Nanobody variants against an edge of the TsaE fold

The nanobody covered a mixed surface of TsaE, a tRNA threonylcarbamoyladenosine biosynthesis protein from Ignavibacteria. On one side lay a largely helical segment in which glutamates were interspersed with hydrophobic residues, and beside it lay loops and strands bearing lysines and other polar side chains. The structures and binding outcomes described here all came from computation, and none was measured.

Target sequence: MKIPEFEIFSNCEAETKEAAAKLSEEIEEGDIFALTGDLGAGKTTFIKAVVKSIGIDDSNSPSFALVNVYRGRKKIYHFDFYRINKVEELYDIGFDEYLSDESSVKFIEWAELFPEILPGQYYQIKFEYVNNSKRKITLKHVQN

Starting nanobody sequence: EVQLVESGGGLVQAGGSLRLSCVASGITFNDGSNAWYRQPPGNERDWVATILDDRIRYADSVKGRFTVSRDNAKNTLYLQMNSLEPEDTATYYCWDFDDVIWGQGTLVTVSS

This is the structural model for those sequences.
């Protein structure tokens, strides 16, 4: 895994967007990111900023409840597992085929609900609430 | 210092039972995602069971025989293993998803 681990603090939405832009410079096709952490701690803001930073216009494909697709300089699949009740729902949409697509970048929210479906290696980005304006953003390597 | 420490492994005959414990220090399990994995000799680490809040999930190979539980007051994760089979022989690891922390493992050997 080529992206180095980091820990940063963000004092506002603009700093969260700046962190996302910096990560975007390091992202390669095939990279898989699991996002976790406190509700309202900046996960969605971060993902949207990554999507914008890699040259993607705002065009969207229709979602099929679980996945949003963004196309631009890199293809991005954005998954949100929050409303999944059974792992079979992921098998039904062919999630393993999305994961194995080496031409895409994957962002997975709520991956902790189904950790067994994750690959042997991926990045984890944790978002923590510190106070009203301040968040902590941590990137770690996961190897199973 | 953040640590997960597993215990309770050992040698047991097929059909027997063991209870594994994983005690956390430096972090708190609470409502987070915690899991058991196992690594059979010469193989990759396999998922066994996950507990997140009140949601509990098991690998098909252990369903009905293994029970995961968590005691937040003791900051401890448990794996009750019943009806053990030789194929359950492995080093068992405790895992905390949010902090990306593995325990050191406890060896379970099931003899026929």
């Amino acid at each position: 895994m080529k992206i180095p681990e980091f820990e940063i603090f963000s004092n506002c939405e603009a700093e969260t967007k700046e962190a996302a832009a910096k990560l975007s410079e390091e992202i390669e096709e095939g990279d898989i990111f699991a996002l976790t952490g406190d509700l309202g701690a900046g996960k969605t803001t971060f993902i949207k900023a990554v999507v914008k930073s890699i040259g993607i216009d705002d065009s969207n494909s229709p979602s099929f409840a679980l996945v949003n697709v963004y196309r631009g300089r890199k293809k991005i699949y954005h998954f949100d597992f929050y409303r999944i009740n059974k792992v079979e729902e992921l098998y039904d949409i062919g999630f393993d085929e999305y994961l194995s697509d080496e031409s895409s970048v994957k962002f997975i929210e709520w991956a902790e609900l189904f950790p067994e479906i994750l690959p042997g290696q991926y990045y984890q980005i944790k978002f923590e609430y510190v106070n009203n304006s301040k968040r902590k953003i941590t990137l770690k390597h996961v190897q199973n | 210092e953040v640590q997960l420490v597993e215990s309770g492994g050992g040698l047991v005959q097929a059909g027997g039972s063991l209870r594994l414990s994983c005690v956390a220090s430096g972090i708190t399990f609470n409502d987070g995602s915690n899991a058991w994995y196992r690594q059979p000799p010469g193989n990759e680490r396999d998922w066994v069971a996950t507990i997140l809040d009140d949601r509990i999930r098991y690998a098909d190979s252990v369903k009905g025989r293994f029970t995961v539980s968590r005691d937040n007051a003791k900051n401890t994760l448990y794996l009750q293993m019943n009806s053990l089979e030789p194929e359950d022989t492995a080093t068992y690891y405790c895992w905390d998803f949010d902090d990306v922390i593995w325990g050191q493992g406890t060896l379970v050997t099931v003899s026929s």

Residues were numbered sequentially along each chain, without an antibody numbering scheme. Each variant was compared with the parent sequence, meaning the best design up to that point.

The S33G+D98P variant was predicted to be neutral. In CDR1, Ser33 had rested against target Glu112 and hydrogen bonded to its backbone, whereas glycine only grazed it. In CDR3, Pro98 lay against target Lys126 and gave up the hydrogen bonds of Asp98 to target Thr36 and Gln124, but also removed a negative charge near Glu112. Binder Phe97 lost some packing, while Trp47, Leu52 and Arg55 gained contacts, so gains and losses may have cancelled. The edits were not kept.

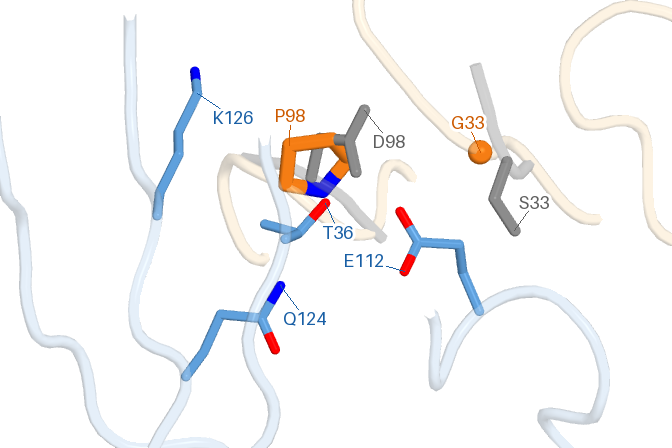
S33G+D98P beside target Thr36, Glu112, Gln124 and Lys126, with old side chains in gray, new ones in orange and target residues in blue. Only one of the repeated predictions is pictured each time, with dashes for its possible hydrogen bonds; the text goes by what most predictions agree on, which may be fewer bonds.

With F97Y, predicted affinity was lower. Binder Phe97 had occupied a partly hydrophobic patch formed by target Thr36, Ala111, Glu112, Pro115, Leu118 and Gln124. Tyrosine preserved the backbone hydrogen bond to Gln124 but lost Pro115 and Leu118, and neighboring binder Asp98 lost its own backbone bond to Gln124. The added hydroxyl was probably a poor fit for the nonpolar end of this patch.

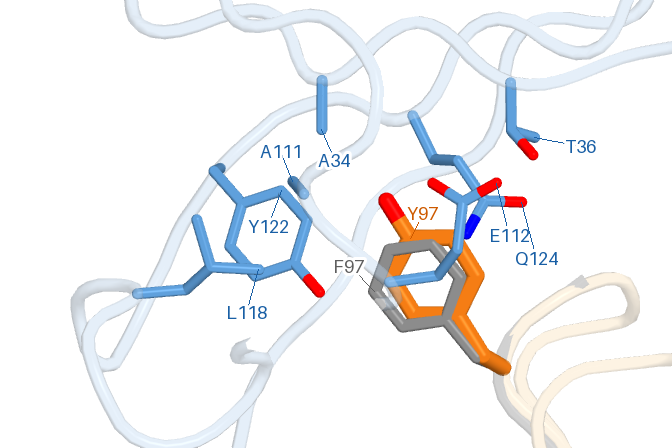
F97Y among target Thr36, Ala111, Glu112, Leu118 and Gln124.

S33A+D53E left predicted affinity about the same and was not retained. Binder Ala33 still touched target Glu112, although it lacked the hydrogen bond made by serine. In CDR2, Asp53 had no persistent partner, and the longer glutamate only brushed target Trp110. The result suggested that the serine hydrogen bond was dispensable.

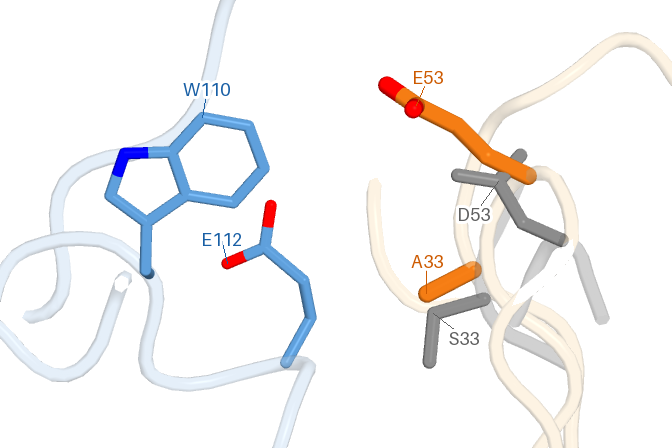
S33A+D53E with target Trp110 and Glu112.

S33A+D53R+F97I was predicted to be beneficial and became the parent sequence. Reversing the charge at binder position 53 created a salt bridge to Asp38 in a target loop, while Ala33 again rested on target Glu112. Ile97 covered less of the target than phenylalanine had, but held on to Glu112, Pro115 and the backbone bond to Gln124. Binder Asp98 exchanged its hydrogen bond to target Thr36 for contact with Lys126, and framework Trp102 gained a hydrogen bond to target Asn144. The salt bridge was a plausible contributor, although no variant separated it from the other edits.

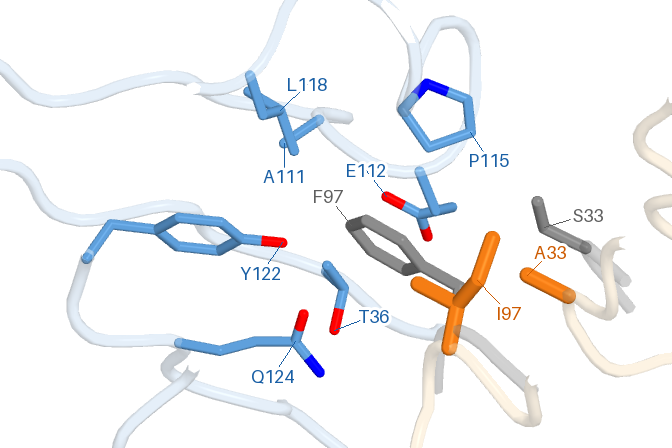
The F97I and S33A edits near target Thr36, Glu112, Pro115, Leu118 and Gln124.

For T50Y+R57K+D99E, predicted affinity was far lower, and the complex could not be modelled reliably. In the parent sequence, CDR2 Thr50 sat against target Pro115. Nearby Arg57 hydrogen bonded to the backbone of target Leu113, lay against Phe114 and paired with Glu116, while CDR3 Asp99 formed a salt bridge with target Lys126. The edits conserved charge, so the bulk of tyrosine, the loss of arginine's branched guanidinium group or the extra length of glutamate were possible causes.

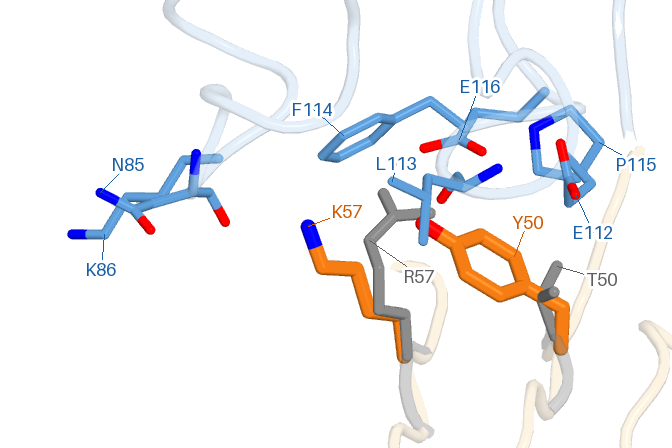
The R57K and T50Y edits superimposed on the parent complex, with target Leu113, Phe114, Pro115 and Glu116.

D31N was predicted to be neutral, and the parent sequence stayed as it was. Neither aspartate nor asparagine at this CDR1 position made a lasting contact with the target, which probably explained why the charge mattered little.

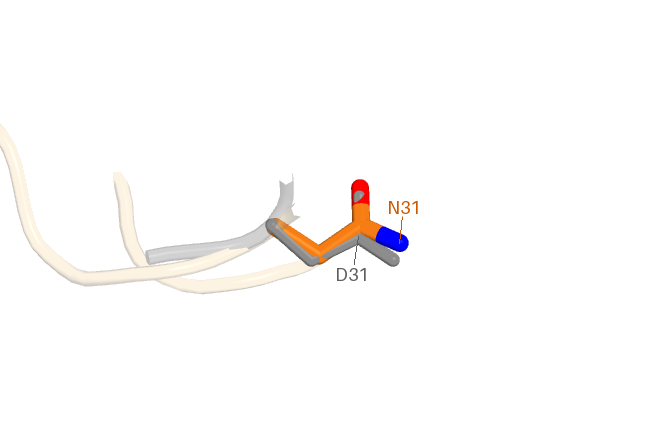
D31N, with no target residue close enough to be drawn.

R55M+I97H+D98E was predicted to be strongly deleterious. CDR2 Arg55 had touched target Leu113 and hydrogen bonded to the backbone of Ile84, a bond that a methionine side chain could not reproduce. Histidine put a polar ring where binder Ile97 had met target Pro115, and Glu98 lengthened an acid already close to target Glu112. Any of these could have contributed, but there was no dependable model of the new contacts.

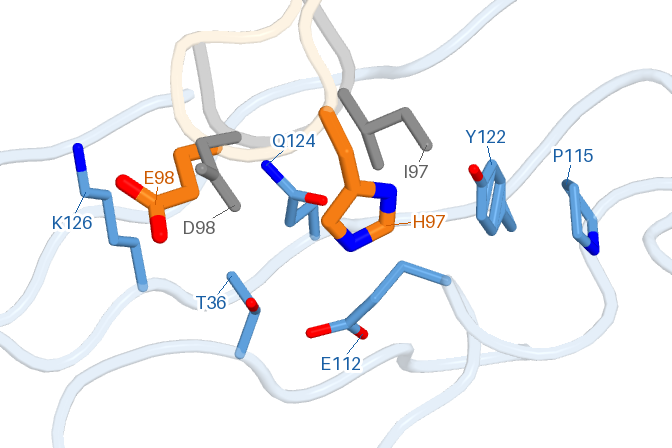
The I97H and D98E edits with target Thr36, Glu112, Pro115, Gln124 and Lys126.

Predicted affinity was essentially unchanged by D99N, which was not carried forward. Binder Asn99 replaced the salt bridge to target Lys126 with a hydrogen bond and retained the backbone bond to target Lys140. A neutral polar group of similar size therefore appeared sufficient here.

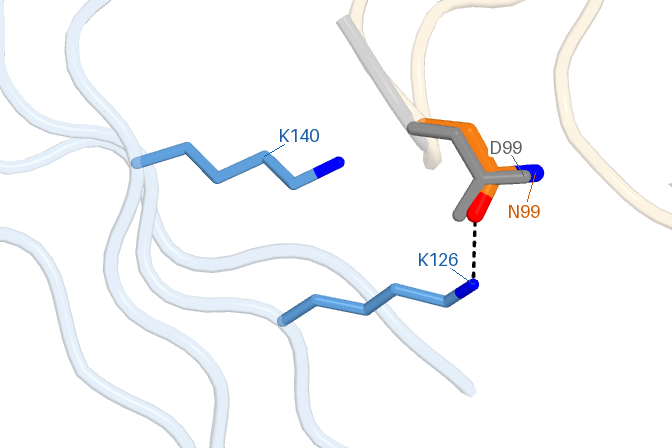
D99N next to target Lys126 and Lys140.

The A33E+D99Y+V100D variant had lower predicted affinity, and the nanobody adopted a different pose. Previously, binder Ala33 had faced target Glu112, Asp99 had paired with Lys126, and CDR3 Val100 had nestled among Gln124, Lys140 and Val142. In the new arrangement, Glu33 hydrogen bonded to target Thr44 near the like-charged Glu109, Tyr99 touched target Pro62, and Asp100 paired with target Lys17. An acid facing Glu112, the loss of the Lys126 pairing or a charge in place of valine may each have disfavored the original site.

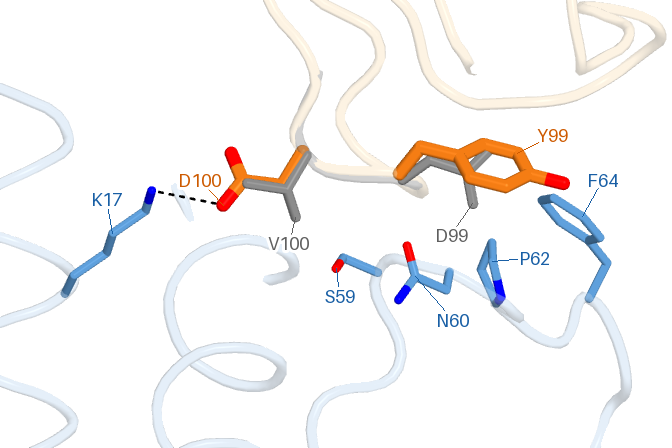
The V100D and D99Y edits with target Lys17, Ser59, Asn60, Pro62 and Phe64, the parent binder superimposed on the variant.

L52P+D99N was predicted to be deleterious. In CDR2, Pro52 contacted target Leu113 as leucine had, but binder Arg55 lost its packing on that residue, even as Arg53 gained a salt bridge to target Glu112. Binder Asn99 again hydrogen bonded to target Lys126. Because D99N alone had been neutral, proline was the likelier cause, perhaps through its constraint on the CDR2 backbone.

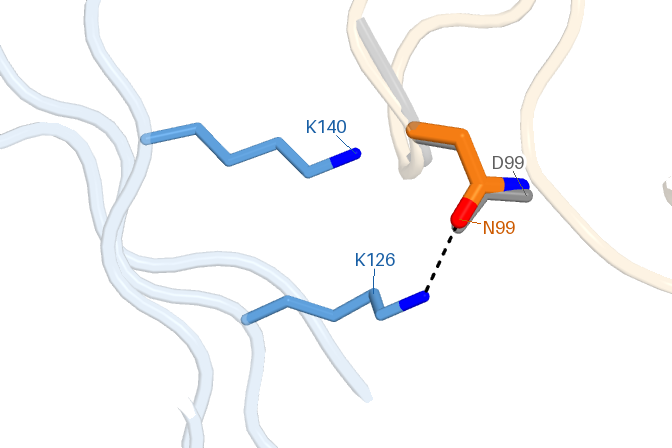
The D99N edit of this variant, with target Lys126 and Lys140.

R57Y+D99E+V100I gave a much lower predicted affinity and no trustworthy placement on the target. Tyrosine could not replace the salt bridge between binder Arg57 and target Glu116. The other edits enlarged side chains that had met target Lys126, in the case of Asp99, and Gln124, Lys140 and Val142, in the case of Val100. An Arg57 substitution again coincided with D99E, so their effects remained entangled.

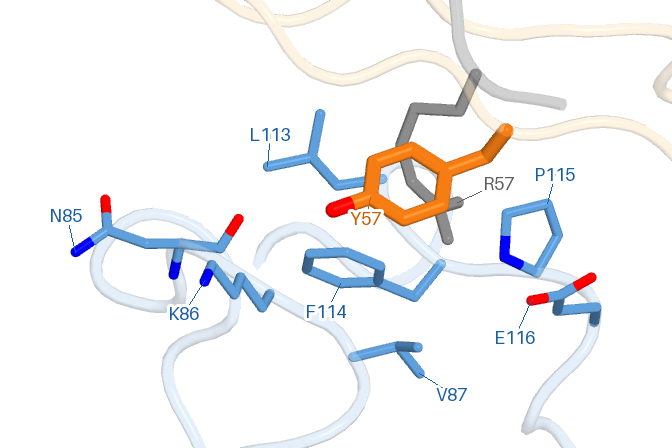
The R57Y edit beside target Leu113, Phe114, Pro115 and Glu116.

With L52V, predicted affinity was higher, and the edit joined the parent sequence. Binder Leu52 had contacted only target Leu113 in the preceding parent, whereas valine contacted Glu112 as well. The shorter, beta-branched side chain may have fitted more closely against the helix without the backbone restriction of proline.

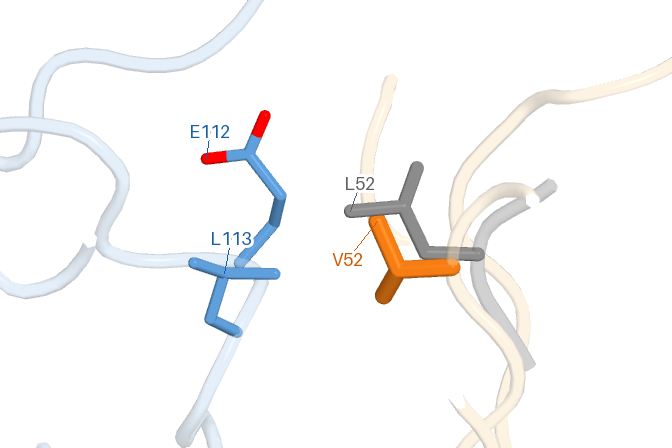
L52V against target Glu112 and Leu113.

Predicted affinity was far lower for R55I+R57I, whose bound structure was uncertain. Binder Arg55 had lain against target Leu113, and Arg57 had engaged the Leu113 backbone, Phe114 and Glu116. Isoleucine offered hydrophobic surface but lacked the reach, charge and side-chain hydrogen bonding of arginine, suggesting that nonpolar contact alone was inadequate at one or both positions.

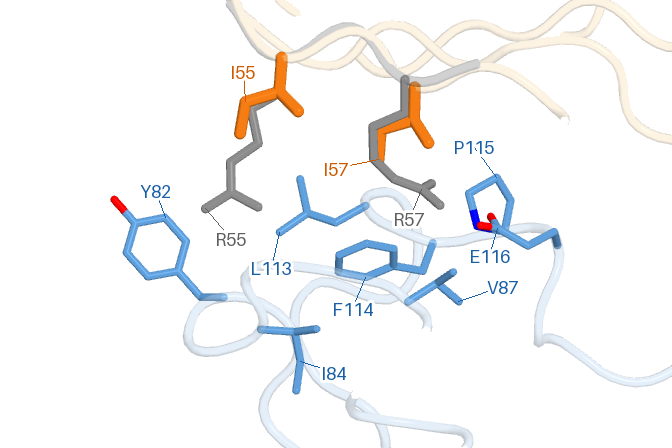
R55I+R57I with target Tyr82, Ile84, Leu113, Phe114 and Glu116.

The R57M+I97L variant was predicted to be severely deleterious and yielded no reliable complex. Methionine retained much of the length of binder Arg57 but could not make its polar interactions with target Leu113 and Glu116. Leucine altered the branching where binder Ile97 had fitted against target Glu112 and Pro115. The recurring losses pointed to Arg57, although an effect of I97L could not be excluded.

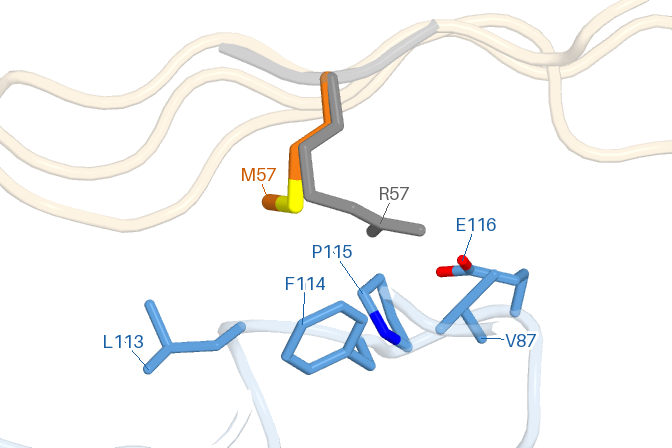
The R57M edit superimposed on the parent complex, near target Val87, Leu113, Phe114, Pro115 and Glu116.

T50W+D99S+V100W lowered predicted affinity sharply. Binder Thr50 had been seated on target Pro115, and Val100 against target Gln124, Lys140 and Val142, so tryptophan may have been too large at either site. Serine also removed the charge with which binder Asp99 had paired with target Lys126. The variant could not be positioned with confidence, leaving these explanations tentative.

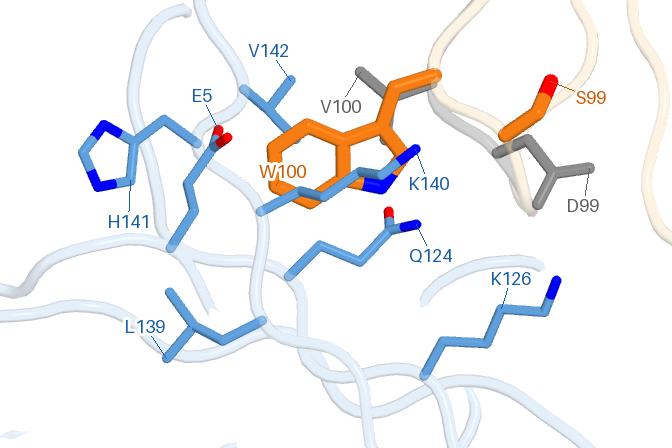
The V100W and D99S edits superimposed on the parent complex, with target Gln124, Lys126, Lys140 and Val142.

D98Y+V100L was predicted to be beneficial, and both edits were kept. Binder Asp98 had placed a negative charge near target Glu112. Tyrosine instead hydrogen bonded to that glutamate and packed across target Thr36, Gly37, Glu112 and Lys126, while Leu100 retained the partners of valine. The backbone hydrogen bonds from binder position 98 to target Gln124 and from Asp99 to target Lys140 were lost. Trading charge repulsion for aromatic packing and a hydrogen bond offered a reasonable explanation, but leucine may also have filled its site better, and neither edit was examined alone.

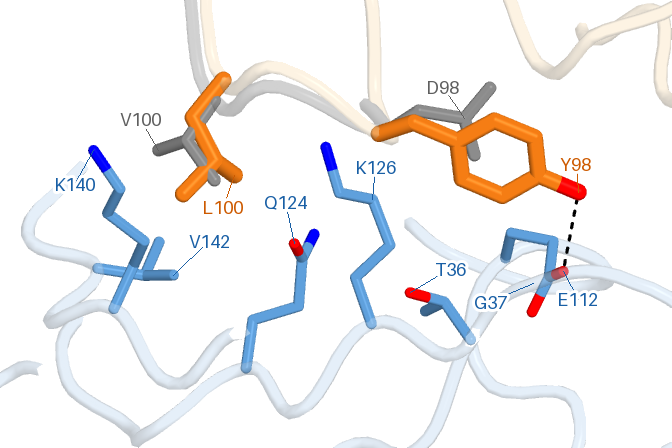
D98Y+V100L among target Thr36, Gly37, Glu112, Gln124, Lys126, Lys140 and Val142.

The best design overall carried S33A+L52V+D53R+F97I+D98Y+V100L. Its predicted affinity was far higher than that of the starting nanobody, and its interface was modelled with confidence.

Final nanobody sequence: EVQLVESGGGLVQAGGSLRLSCVASGITFNDGANAWYRQPPGNERDWVATIVRDRIRYADSVKGRFTVSRDNAKNTLYLQMNSLEPEDTATYYCWDIYDLIWGQGTLVTVSS

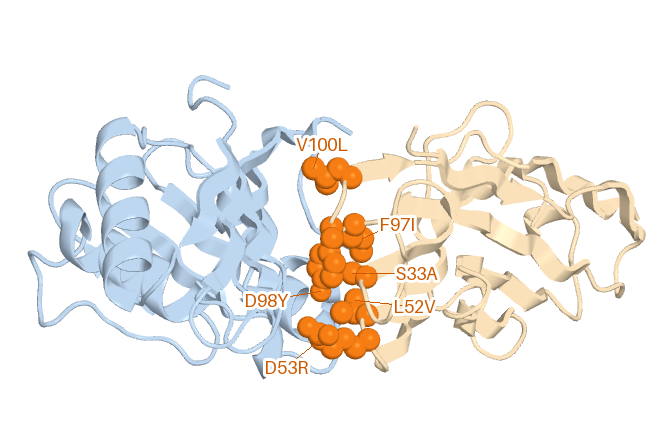
The whole final complex, with the target in pale blue, the binder in pale orange and side chains that differ from the start as orange spheres.

The predictions favored a binder that covered the target segment from Glu112 to Glu116 with compact side chains: alanine at binder position 33, threonine at 50, valine at 52 and isoleucine at 97. Of these, only valine was shown to improve predicted affinity by itself. Framework Trp47 lay against target Glu116, and CDR2 arginines supplied the surrounding polar contacts, with Arg53 reaching target Asp38, Arg55 the Ile84 backbone, and Arg57 the Leu113 backbone and Glu116. Arg57 appeared especially worth preserving, since every variant lacking it had far lower predicted affinity, although each also carried other edits.

Toward the target strands, the predictions favored tyrosine at binder position 98 between target Glu112 and Lys126, together with a medium-sized aliphatic residue at 100 against Gln124, Lys140 and Val142. Either aspartate or asparagine at 99 served as a partner for Lys126. The clearest residues to avoid were tyrosine at binder position 97 and proline at 52. On the weaker evidence of combined edits, the predictions also disfavored large aromatics at 50 or 100, acids at 33 or 100, and replacement of the arginines at 55 and 57.